The target is an HTH tetR-type domain-containing protein.

Target sequence: MRYSSDHKAQTHQRIIKEASVRFRRDGIGATGLQPLMRALNLTHGGFYAHFKSKGELVEKALQAAAAELDAHCEMLFSQERPLQGFIDSYLSEWHLNSPAEGCPLPTMSSELGLKGQQSATTDAVLDARIQQIETALGDRKTDAQGLVMMSTLVGALVLARGVKDKALARRIMDVVRASVKTQVSETEKAGQ

Starting binder sequence: DDEEEKKQLIEQFEKNLEKMPKLSKKQKKEILKKAKKKAAKNVSNAKIEWAYAKLVAEAKADNQ

A model of the two together, with the target as the first chain:
Amino acid sequence: MRYSSDHKAQTHQRIIKEASVRFRRDGIGATGLQPLMRALNLTHGGFYAHFKSKGELVEKALQAAAAELDAHCEMLFSQERPLQGFIDSYLSEWHLNSPAEGCPLPTMSSELGLKGQQSATTDAVLDARIQQIETALGDRKTDAQGLVMMSTLVGALVLARGVKDKALARRIMDVVRASVKTQVSETEKAGQ
Amino acid sequence: DDEEEKKQLIEQFEKNLEKMPKLSKKQKKEILKKAKKKAAKNVSNAKIEWAYAKLVAEAKADNQ
């Protein structure tokens, strides 16, 4: 009991965890099942003992990445000045340089959209962030500010990761971070 | 300064973990131990925060 069922469940989670990293780092389409299983010292046939398809793994990996972001944001939005902290963390140098361990929106969700394979998990991730942002702003008559902020943060990260000029990448991050923080400070003051 | 900021960050993690009754005491201690080890290195607060979040999400997944 303890040995066999624990081993399968641990292997199941190891596959999801590694897939979530690789899908965010390399892309879903570029990540083959065979190299993935080989990296875990597992057989390719062993994959089908855990998952019916690559698509099932993609959904589980997206959910795992979303859970990481949820835990991160739950901590940040419980602090003083939660929007300042969230903006700093989202547009941090570390997040810019670490797509494999960051938010799935600019990576996995974007690719799924291009492939026509949209997931309700993306909707839930975005809605949770919008609710957290709107709550921190004090009064939620619409979702407009949350939509604008998330679009701006994701867009900045995508552009900064995509440009070849490293100085431009940092300028994008610095300029957008300052602009969004200024907008939030004006709104937070008004809400007091 | 930097050392004080890292202490405040760890205190924030402790308070956050107190709100998670479905994680065991052993799981919470292990998460804090790993976060403290990461905080002792010369790394950014953002890296420590994201690493903490990953540990929490993994512990929750293990309980499933």
């Amino acid at each position: 009991m303890r040995y066999s069922s624990d081993h399968k469940a641990q292997t199941h989670q190891r596959i999801i965890k590694e897939a979530s990293v690789r899908f965010r780092r390399d892309g879903i389409g570029a990540t083959g099942l065979q190299p993935l299983m080989r990296a875990l010292n597992l057989t390719h046939g062993g994959f089908y003992a855990h998952f019916k398809s690559k698509g099932e793994l993609v959904e589980k990996a997206l959910q795992a990445a979303a859970a990481e972001l949820d835990a991160h944001c739950e901590m940040l939005f419980s602090q003083e000045r939660p929007l300042q902290g969230f903006i700093d963390s989202y547009l941090s140098e570390w997040h810019l340089n670490s797509p494999a361990e960051g938010c799935p929106l600019p990576t996995m969700s974007s690719e799924l959209g291009l492939k026509g394979q949209q997931s309700a998990t993306t909707d839930a991730v975005l809605d949770a962030r919008i609710q957290q942002i709107e709550t921190a702003l004090g009064d939620r008559k619409t979702d407009a500010q949350g939509l604008v902020m998330m679009s701006t943060l994701v867009g900045a990260l995508v552009l900064a990761r995509g440009v070849k000029d490293k100085a431009l990448a940092r300028r994008i991050m610095d300029v957008v971070r300052a602009s969004v923080k200024t907008q939030v400070s004006e709104t937070e003051k008004a809400g007091q | 300064d930097d050392e004080e900021e890292k202490k405040q960050l760890i205190e924030q993690f402790e308070k956050n973990l107190e709100k998670m009754p479905k994680l065991s005491k052993k799981q919470k201690k292990e998460i804090l131990k790993k976060a403290k080890k990461k905080a002792a290195k010369n790394v950014s607060n953002a890296k420590i925060e994201w690493a903490y979040a990953k540990l929490v999400a993994e512990a929750k997944a293990d309980n499933q």

All structures and binding outcomes described here are computational predictions, not experimental measurements.

## Candidate 1

The starting binder, which serves as the baseline, receives two substitutions: N to I at position 16 and K to R at position 54. N16, in helix 1, touches target M75, while K54, in helix 3, touches target E68 and forms a salt bridge with E101. The pair is predicted to make the design bind worse. I16 still meets M75, but R54 shifts its salt bridge to E68 and approaches target R24. Repulsion between the arginines may contribute, although neither substitution is isolated.

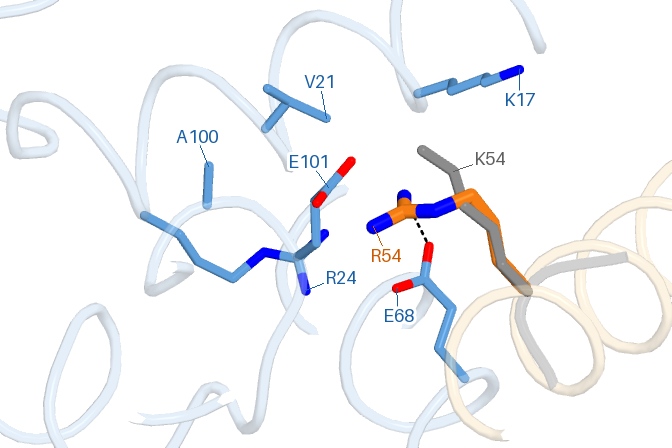
K to R at binder position 54 near target R24, E68 and E101, with the old side chain gray, the new one orange and target residues blue. Here and below, any dashes link polar atoms that lie close in one sampled model; the text counts only contacts that most of the models share.

## Candidate 2

N to E at position 16 accompanies V to T at position 56, in helix 3. The original residues rest against target M75 and A71, respectively. The computed verdict is that binding worsens greatly. No reliable binding arrangement emerges, so contacts cannot explain the loss, though added polarity may suit these nonpolar partners poorly.

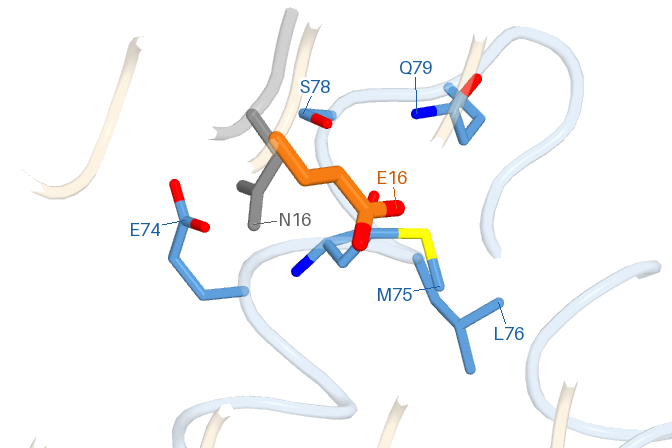
N to E at binder position 16, overlaid on the baseline pose near target E74, M75 and S78.

## Candidate 3

F to Y at position 13 adds a hydroxyl to a helix 1 ring that lies against target M75. The variant is predicted to lower affinity. Y13 keeps that contact, but binder E49 loses its own with M75, suggesting that the hydroxyl disturbs the shared packing around the methionine.

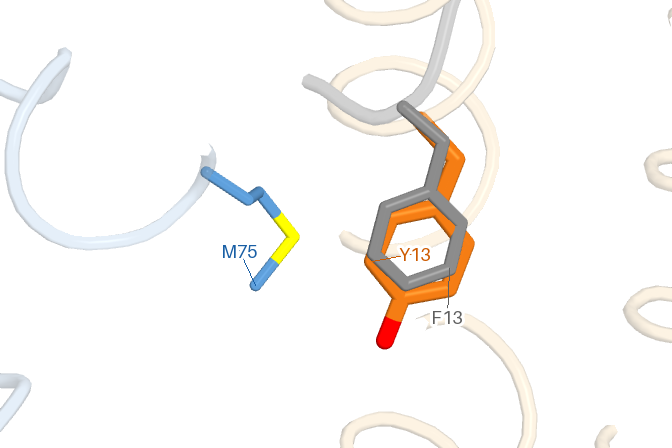
F to Y at binder position 13, beside target M75.

## Candidate 4

Helix 1 receives N to Y at position 16 and K to T at position 19. N16 contacts target M75, and K19 only grazes target S78. Under these substitutions, modelled binding is worse. Y16 spreads across target E74, M75 and S78, T19 makes no lasting contact, and binder E49 again loses M75. The ring may gain its broader reach at the expense of existing packing, but position 19 could also matter.

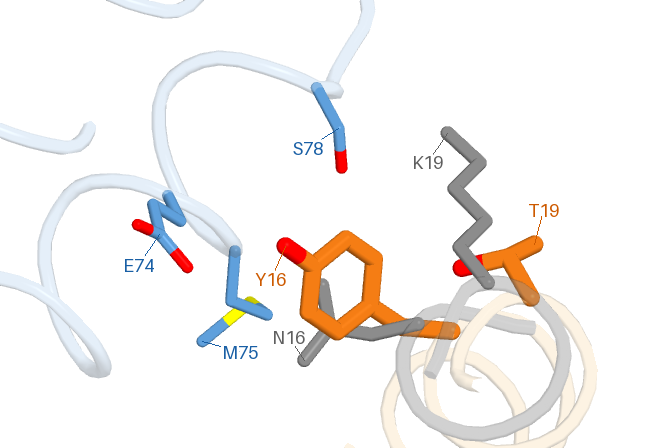
N to Y at binder position 16 and K to T at position 19, with target E74, M75 and S78.

## Candidate 5

Helix 3 receives E to K at position 49 and A to L at position 57. E49 touches target M75 and hydrogen-bonds to S89, while A57 sits against target A67 and E68. The net prediction is much poorer binding. K49 touches target M75 and L76 without the hydrogen bond, and L57 extends to target A71. Binder V56 and E58 lose target A71 and K17, respectively. Both the missing bond and crowding by leucine are plausible causes.

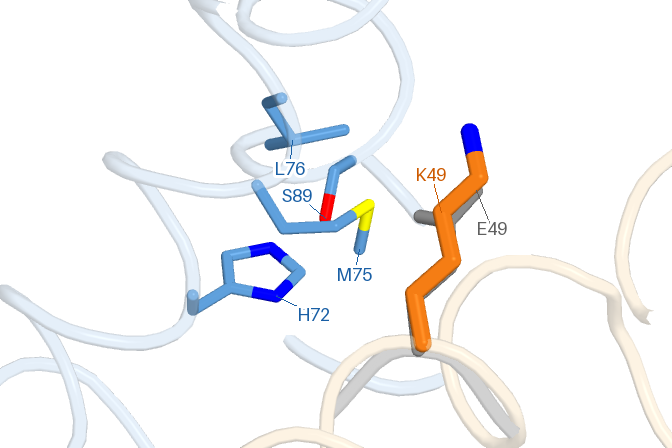
E to K at binder position 49, among target H72, M75, L76 and S89.

## Candidate 6

A to Q at position 46 lengthens a helix 3 residue that just brushes target S92 and W94. The design is expected to bind about as well as the baseline, which is retained. Q46 settles against S92, while binder E49 trades its hydrogen bond to target S89 for one to H72. These adjustments appear to offer little net gain.

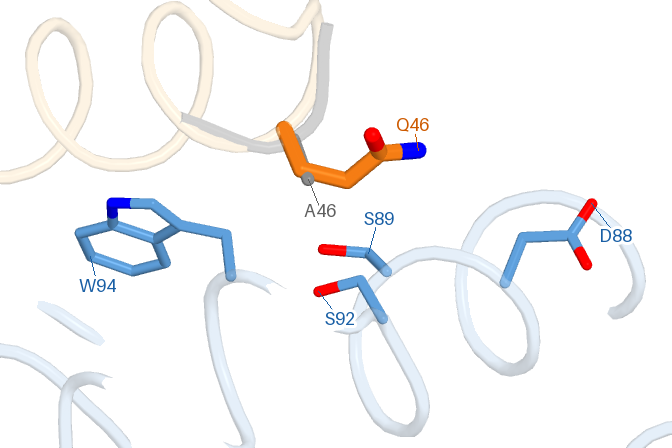
A to Q at binder position 46, near target S89, S92 and W94.

## Candidate 7

K to E at position 54 reverses the charge of the residue that touches target E68 and pairs with E101. The predicted verdict is worsened binding. E54 forms a salt bridge with target K17 instead, but lies close to the negative E68, and binder E58 loses its contact with K17. The new pairing probably fails to offset the cost of placing an acid beside an acidic patch.

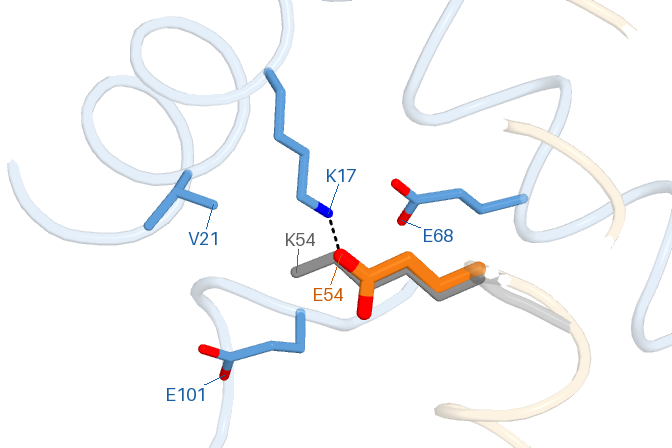
K to E at binder position 54, with target K17, E68 and E101.

## Candidate 8

This candidate combines E to Y at position 49 with W to Y at position 50, both in helix 3. E49 touches target M75, W50 nestles among target L69, H72, W94, H95, G102 and C103, and both hydrogen-bond to target S89. The variant is computed to lower affinity sharply and cannot be placed on the target with confidence. Tyrosine may be unable to fill the space of tryptophan's fused rings, although position 49 may share responsibility.

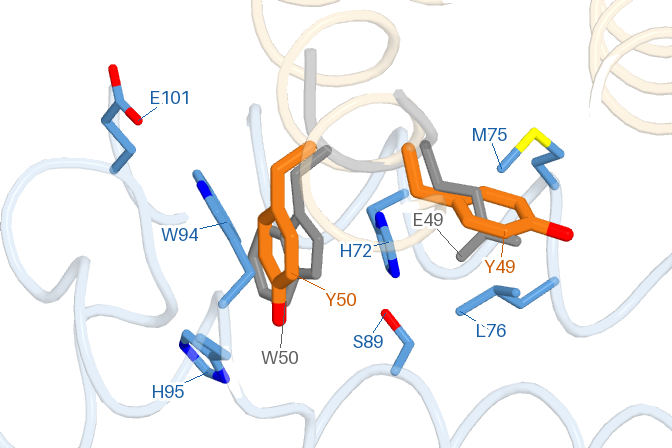
E to Y at binder position 49 and W to Y at position 50, with target H72, M75, S89 and W94.

## Candidate 9

N to V at position 16 replaces the amide beside target M75 with a small, branched hydrocarbon. Under this substitution, predicted binding is essentially unaffected, and the baseline stands. V16 also touches M75, which suggests that this contact does not require a polar side chain.

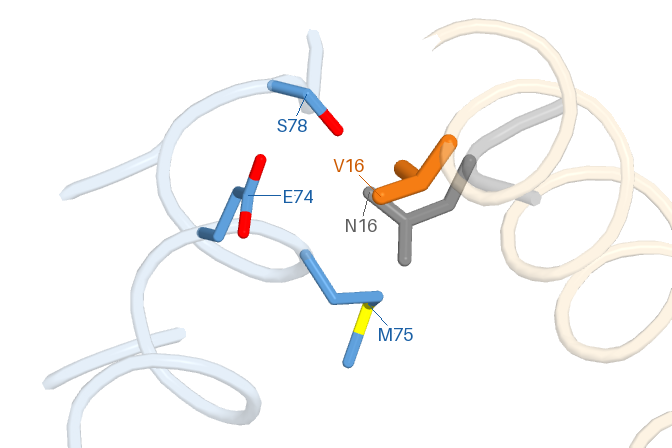
N to V at binder position 16, near target E74, M75 and S78.

## Candidate 10

Y to L at position 52 accompanies A to L at position 57. From helix 3, Y52 leans on target M75, and A57 on target A67 and E68. Overall, far poorer binding is predicted. L57 keeps its partners, but L52 scarcely reaches M75. Binder N16 and E49 also lose M75, with N16 gaining a hydrogen bond to target S78, and binder V56 loses target A71. Either substitution could be loosening the surrounding packing.

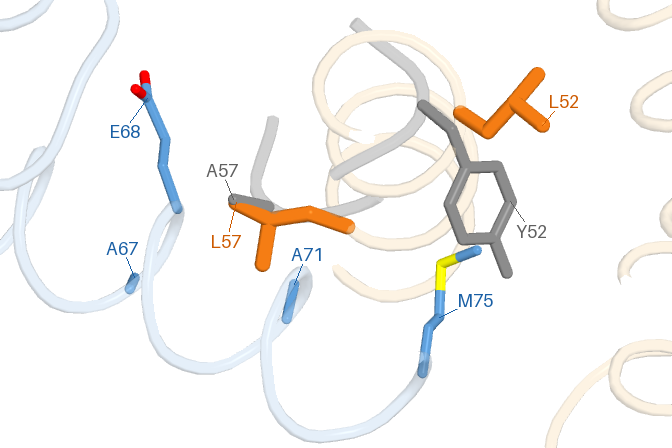
Y to L at binder position 52 and A to L at position 57, with target A67, E68, A71 and M75.

## Candidate 11

A to L at position 57 now appears alone, enlarging the residue that faces target A67 and E68. It is predicted to make the design bind far worse. L57 retains both contacts, yet binder V56 loses target A71 and binder E58 loses target K17. Leucine probably props this end of helix 3 away from the target, which could also account for much of the loss in candidates 5 and 10.

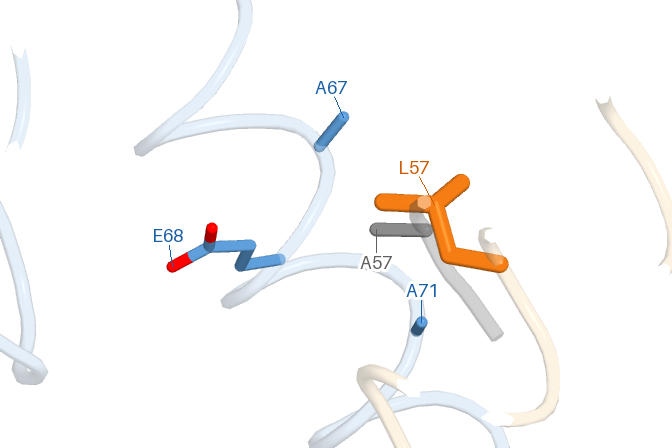
A to L at binder position 57, facing target A67, E68 and A71.

## Candidate 12

W to E at position 50 is paired with E to D at position 58. W50 occupies the pocket that includes target H72, W94 and H95, while E58, further along helix 3, touches target K17. The modelled verdict is greatly worsened binding, with no dependable structure of the complex. A small, charged side chain is probably a poor replacement for a large ring in this pocket, though the shortening at position 58 is not assessed separately.

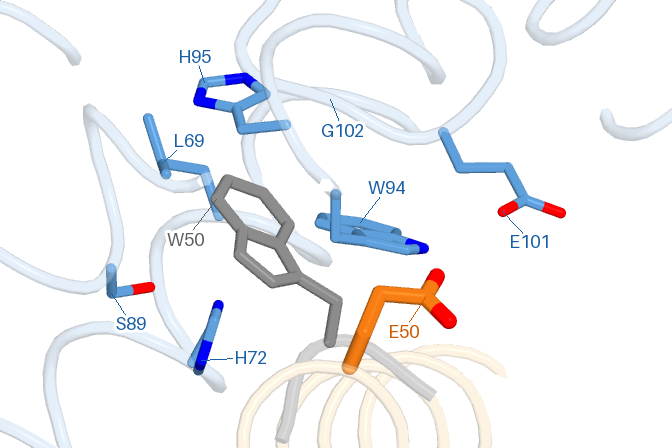
W to E at binder position 50, among target L69, H72, S89, W94 and H95.

## Candidate 13

The substitutions are K to A at position 54 and E to K at position 58. K54 contacts target E68 and E101, and E58 contacts target K17. The variant is predicted to roughly preserve affinity and is not carried forward. A54 touches E68 without a salt bridge, and K58 has no stable partner. The original charged contacts therefore seem dispensable, unless the two changes compensate for each other.

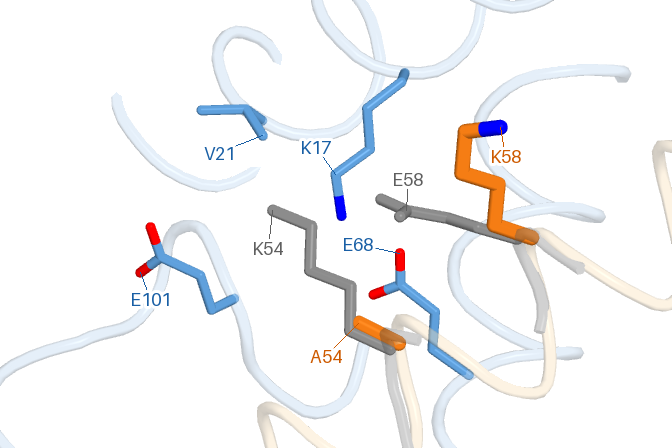
K to A at binder position 54 and E to K at position 58, with target K17, E68 and E101.

## Candidate 14

A to G at position 53 removes a helix 3 methyl group that rests on target A71 and H72. Under this substitution, predicted binding is better, and the candidate becomes the baseline. G53 only skims target E68, A71 and H72, but binder E49 gains a backbone hydrogen bond to H72, and binder W50 gains a hydrogen bond to the backbone of target S89. Although glycine usually destabilizes helices, here it may let its neighbours seat more closely.

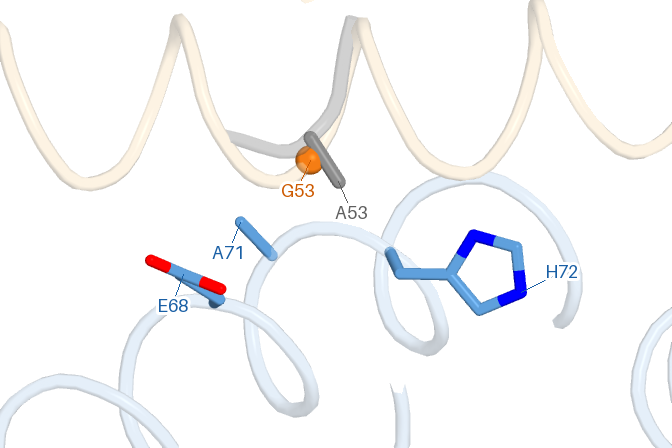
A to G at binder position 53, facing target E68, A71 and H72.

## Candidate 15

On the baseline carrying G53, K to R at position 47 alters a helix 3 residue lying against target W94. On balance, computed binding is little changed, and lysine stays. R47 maintains the contact, presumably because both long, positive side chains can lie along the ring.

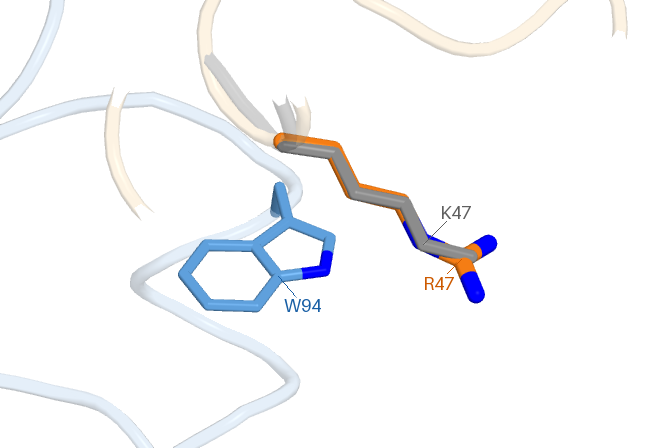
K to R at binder position 47, beside target W94.

## Candidate 16

K to N at position 47 replaces the same lysine beside target W94 with a shorter, neutral amide. The design is predicted to bind much as before, so the baseline remains. N47 touches W94 and adds a hydrogen bond to it. Positive charge appears unnecessary here, and the new bond may do little more than replace one with water.

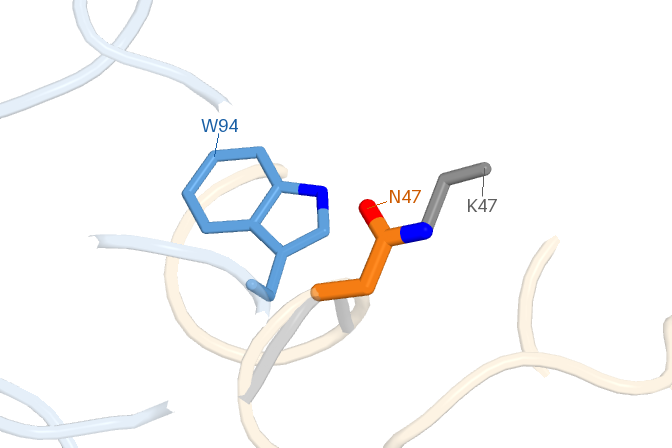
K to N at binder position 47, beside target W94.

## Candidate 17

W to Y at position 50 comes with G to R at position 53. W50 fills its pocket and hydrogen-bonds to target S89, while G53 lightly contacts target E68, A71 and H72. The predicted verdict is severely worsened binding. No trustworthy pose is available to show why. A smaller ring may underfill the pocket, and arginine may obstruct the close approach that glycine allows.

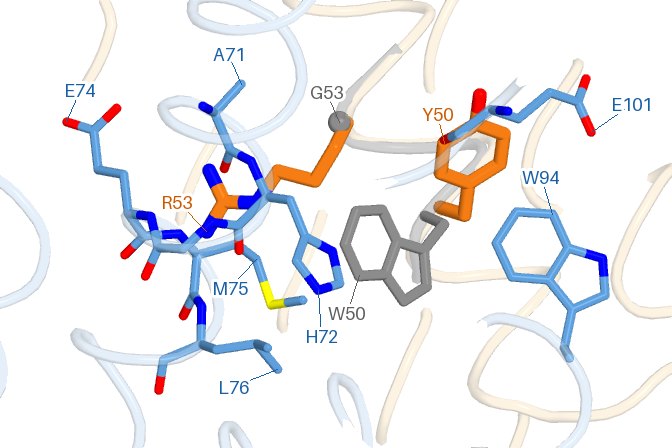
W to Y at binder position 50 and G to R at position 53, overlaid on the baseline pose near target A71, H72 and W94.

## Candidate 18

K to E at position 47 is combined with K to R at position 54. K47 lies against target W94, while K54 touches target E68 and pairs with E101. The variant is predicted to enhance affinity and becomes the baseline. E47 keeps the W94 contact, and R54 lies against both E68 and E101 while retaining the salt bridge to E101. Unlike in candidate 1, the arginine shows no close approach to target R24. Its fuller engagement of the acidic patch may help, but the gain cannot be assigned to either substitution alone.

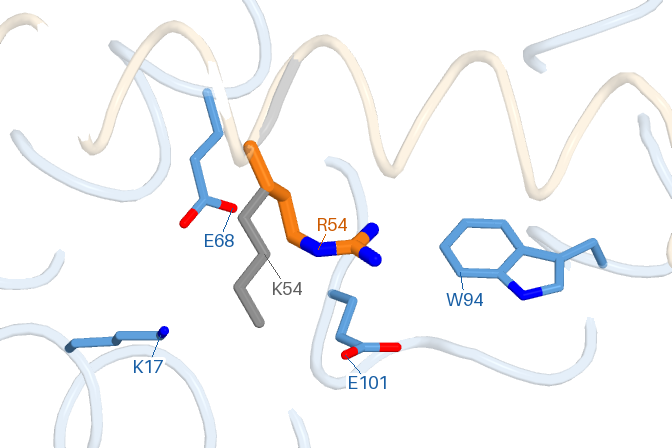
K to R at binder position 54, with target K17, E68, W94 and E101.

## What the predictions favor

The best design overall is candidate 18, which is predicted to bind better than the start and has a confidently modelled interface. It carries K to E at position 47, A to G at position 53 and K to R at position 54.

Final binder sequence: DDEEEKKQLIEQFEKNLEKMPKLSKKQKKEILKKAKKKAAKNVSNAEIEWAYGRLVAEAKADNQ

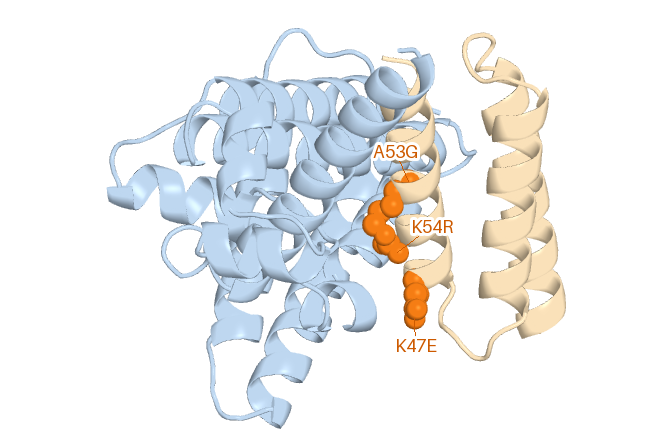
The final complex, with the target pale blue, the binder pale orange and side chains that differ from the start as orange spheres.

The predictions favor an interface built on a closely seated helix 3. Binder W50 is its apparent anchor, placing a large aromatic group among target L69, H72, W94, H95, G102 and C103 and hydrogen-bonding to S89. Every candidate that replaces it fares far worse, although each also carries a second substitution. Where the binder passes target A67 to H72, small residues are favored: glycine at position 53 and alanine at position 57, with V56 resting on target A71.

A second cluster, binder F13, N16, E49 and Y52, surrounds target M75, while binder Q12 hydrogen-bonds to target Q79. Phenylalanine is preferred to tyrosine at position 13, and position 16 accepts a compact asparagine or valine. The charged positions are more permissive. Binder position 47 keeps its contact with target W94 whether positive, neutral or negative, and the best combination pairs glutamate there with arginine at position 54, facing target E68 and E101. In that design, binder E58 also forms a salt bridge with target K17.

The predictions argue against replacing binder W50, adding bulk at position 57 and probably 53, placing an acid at position 54, or disturbing the packing around target M75.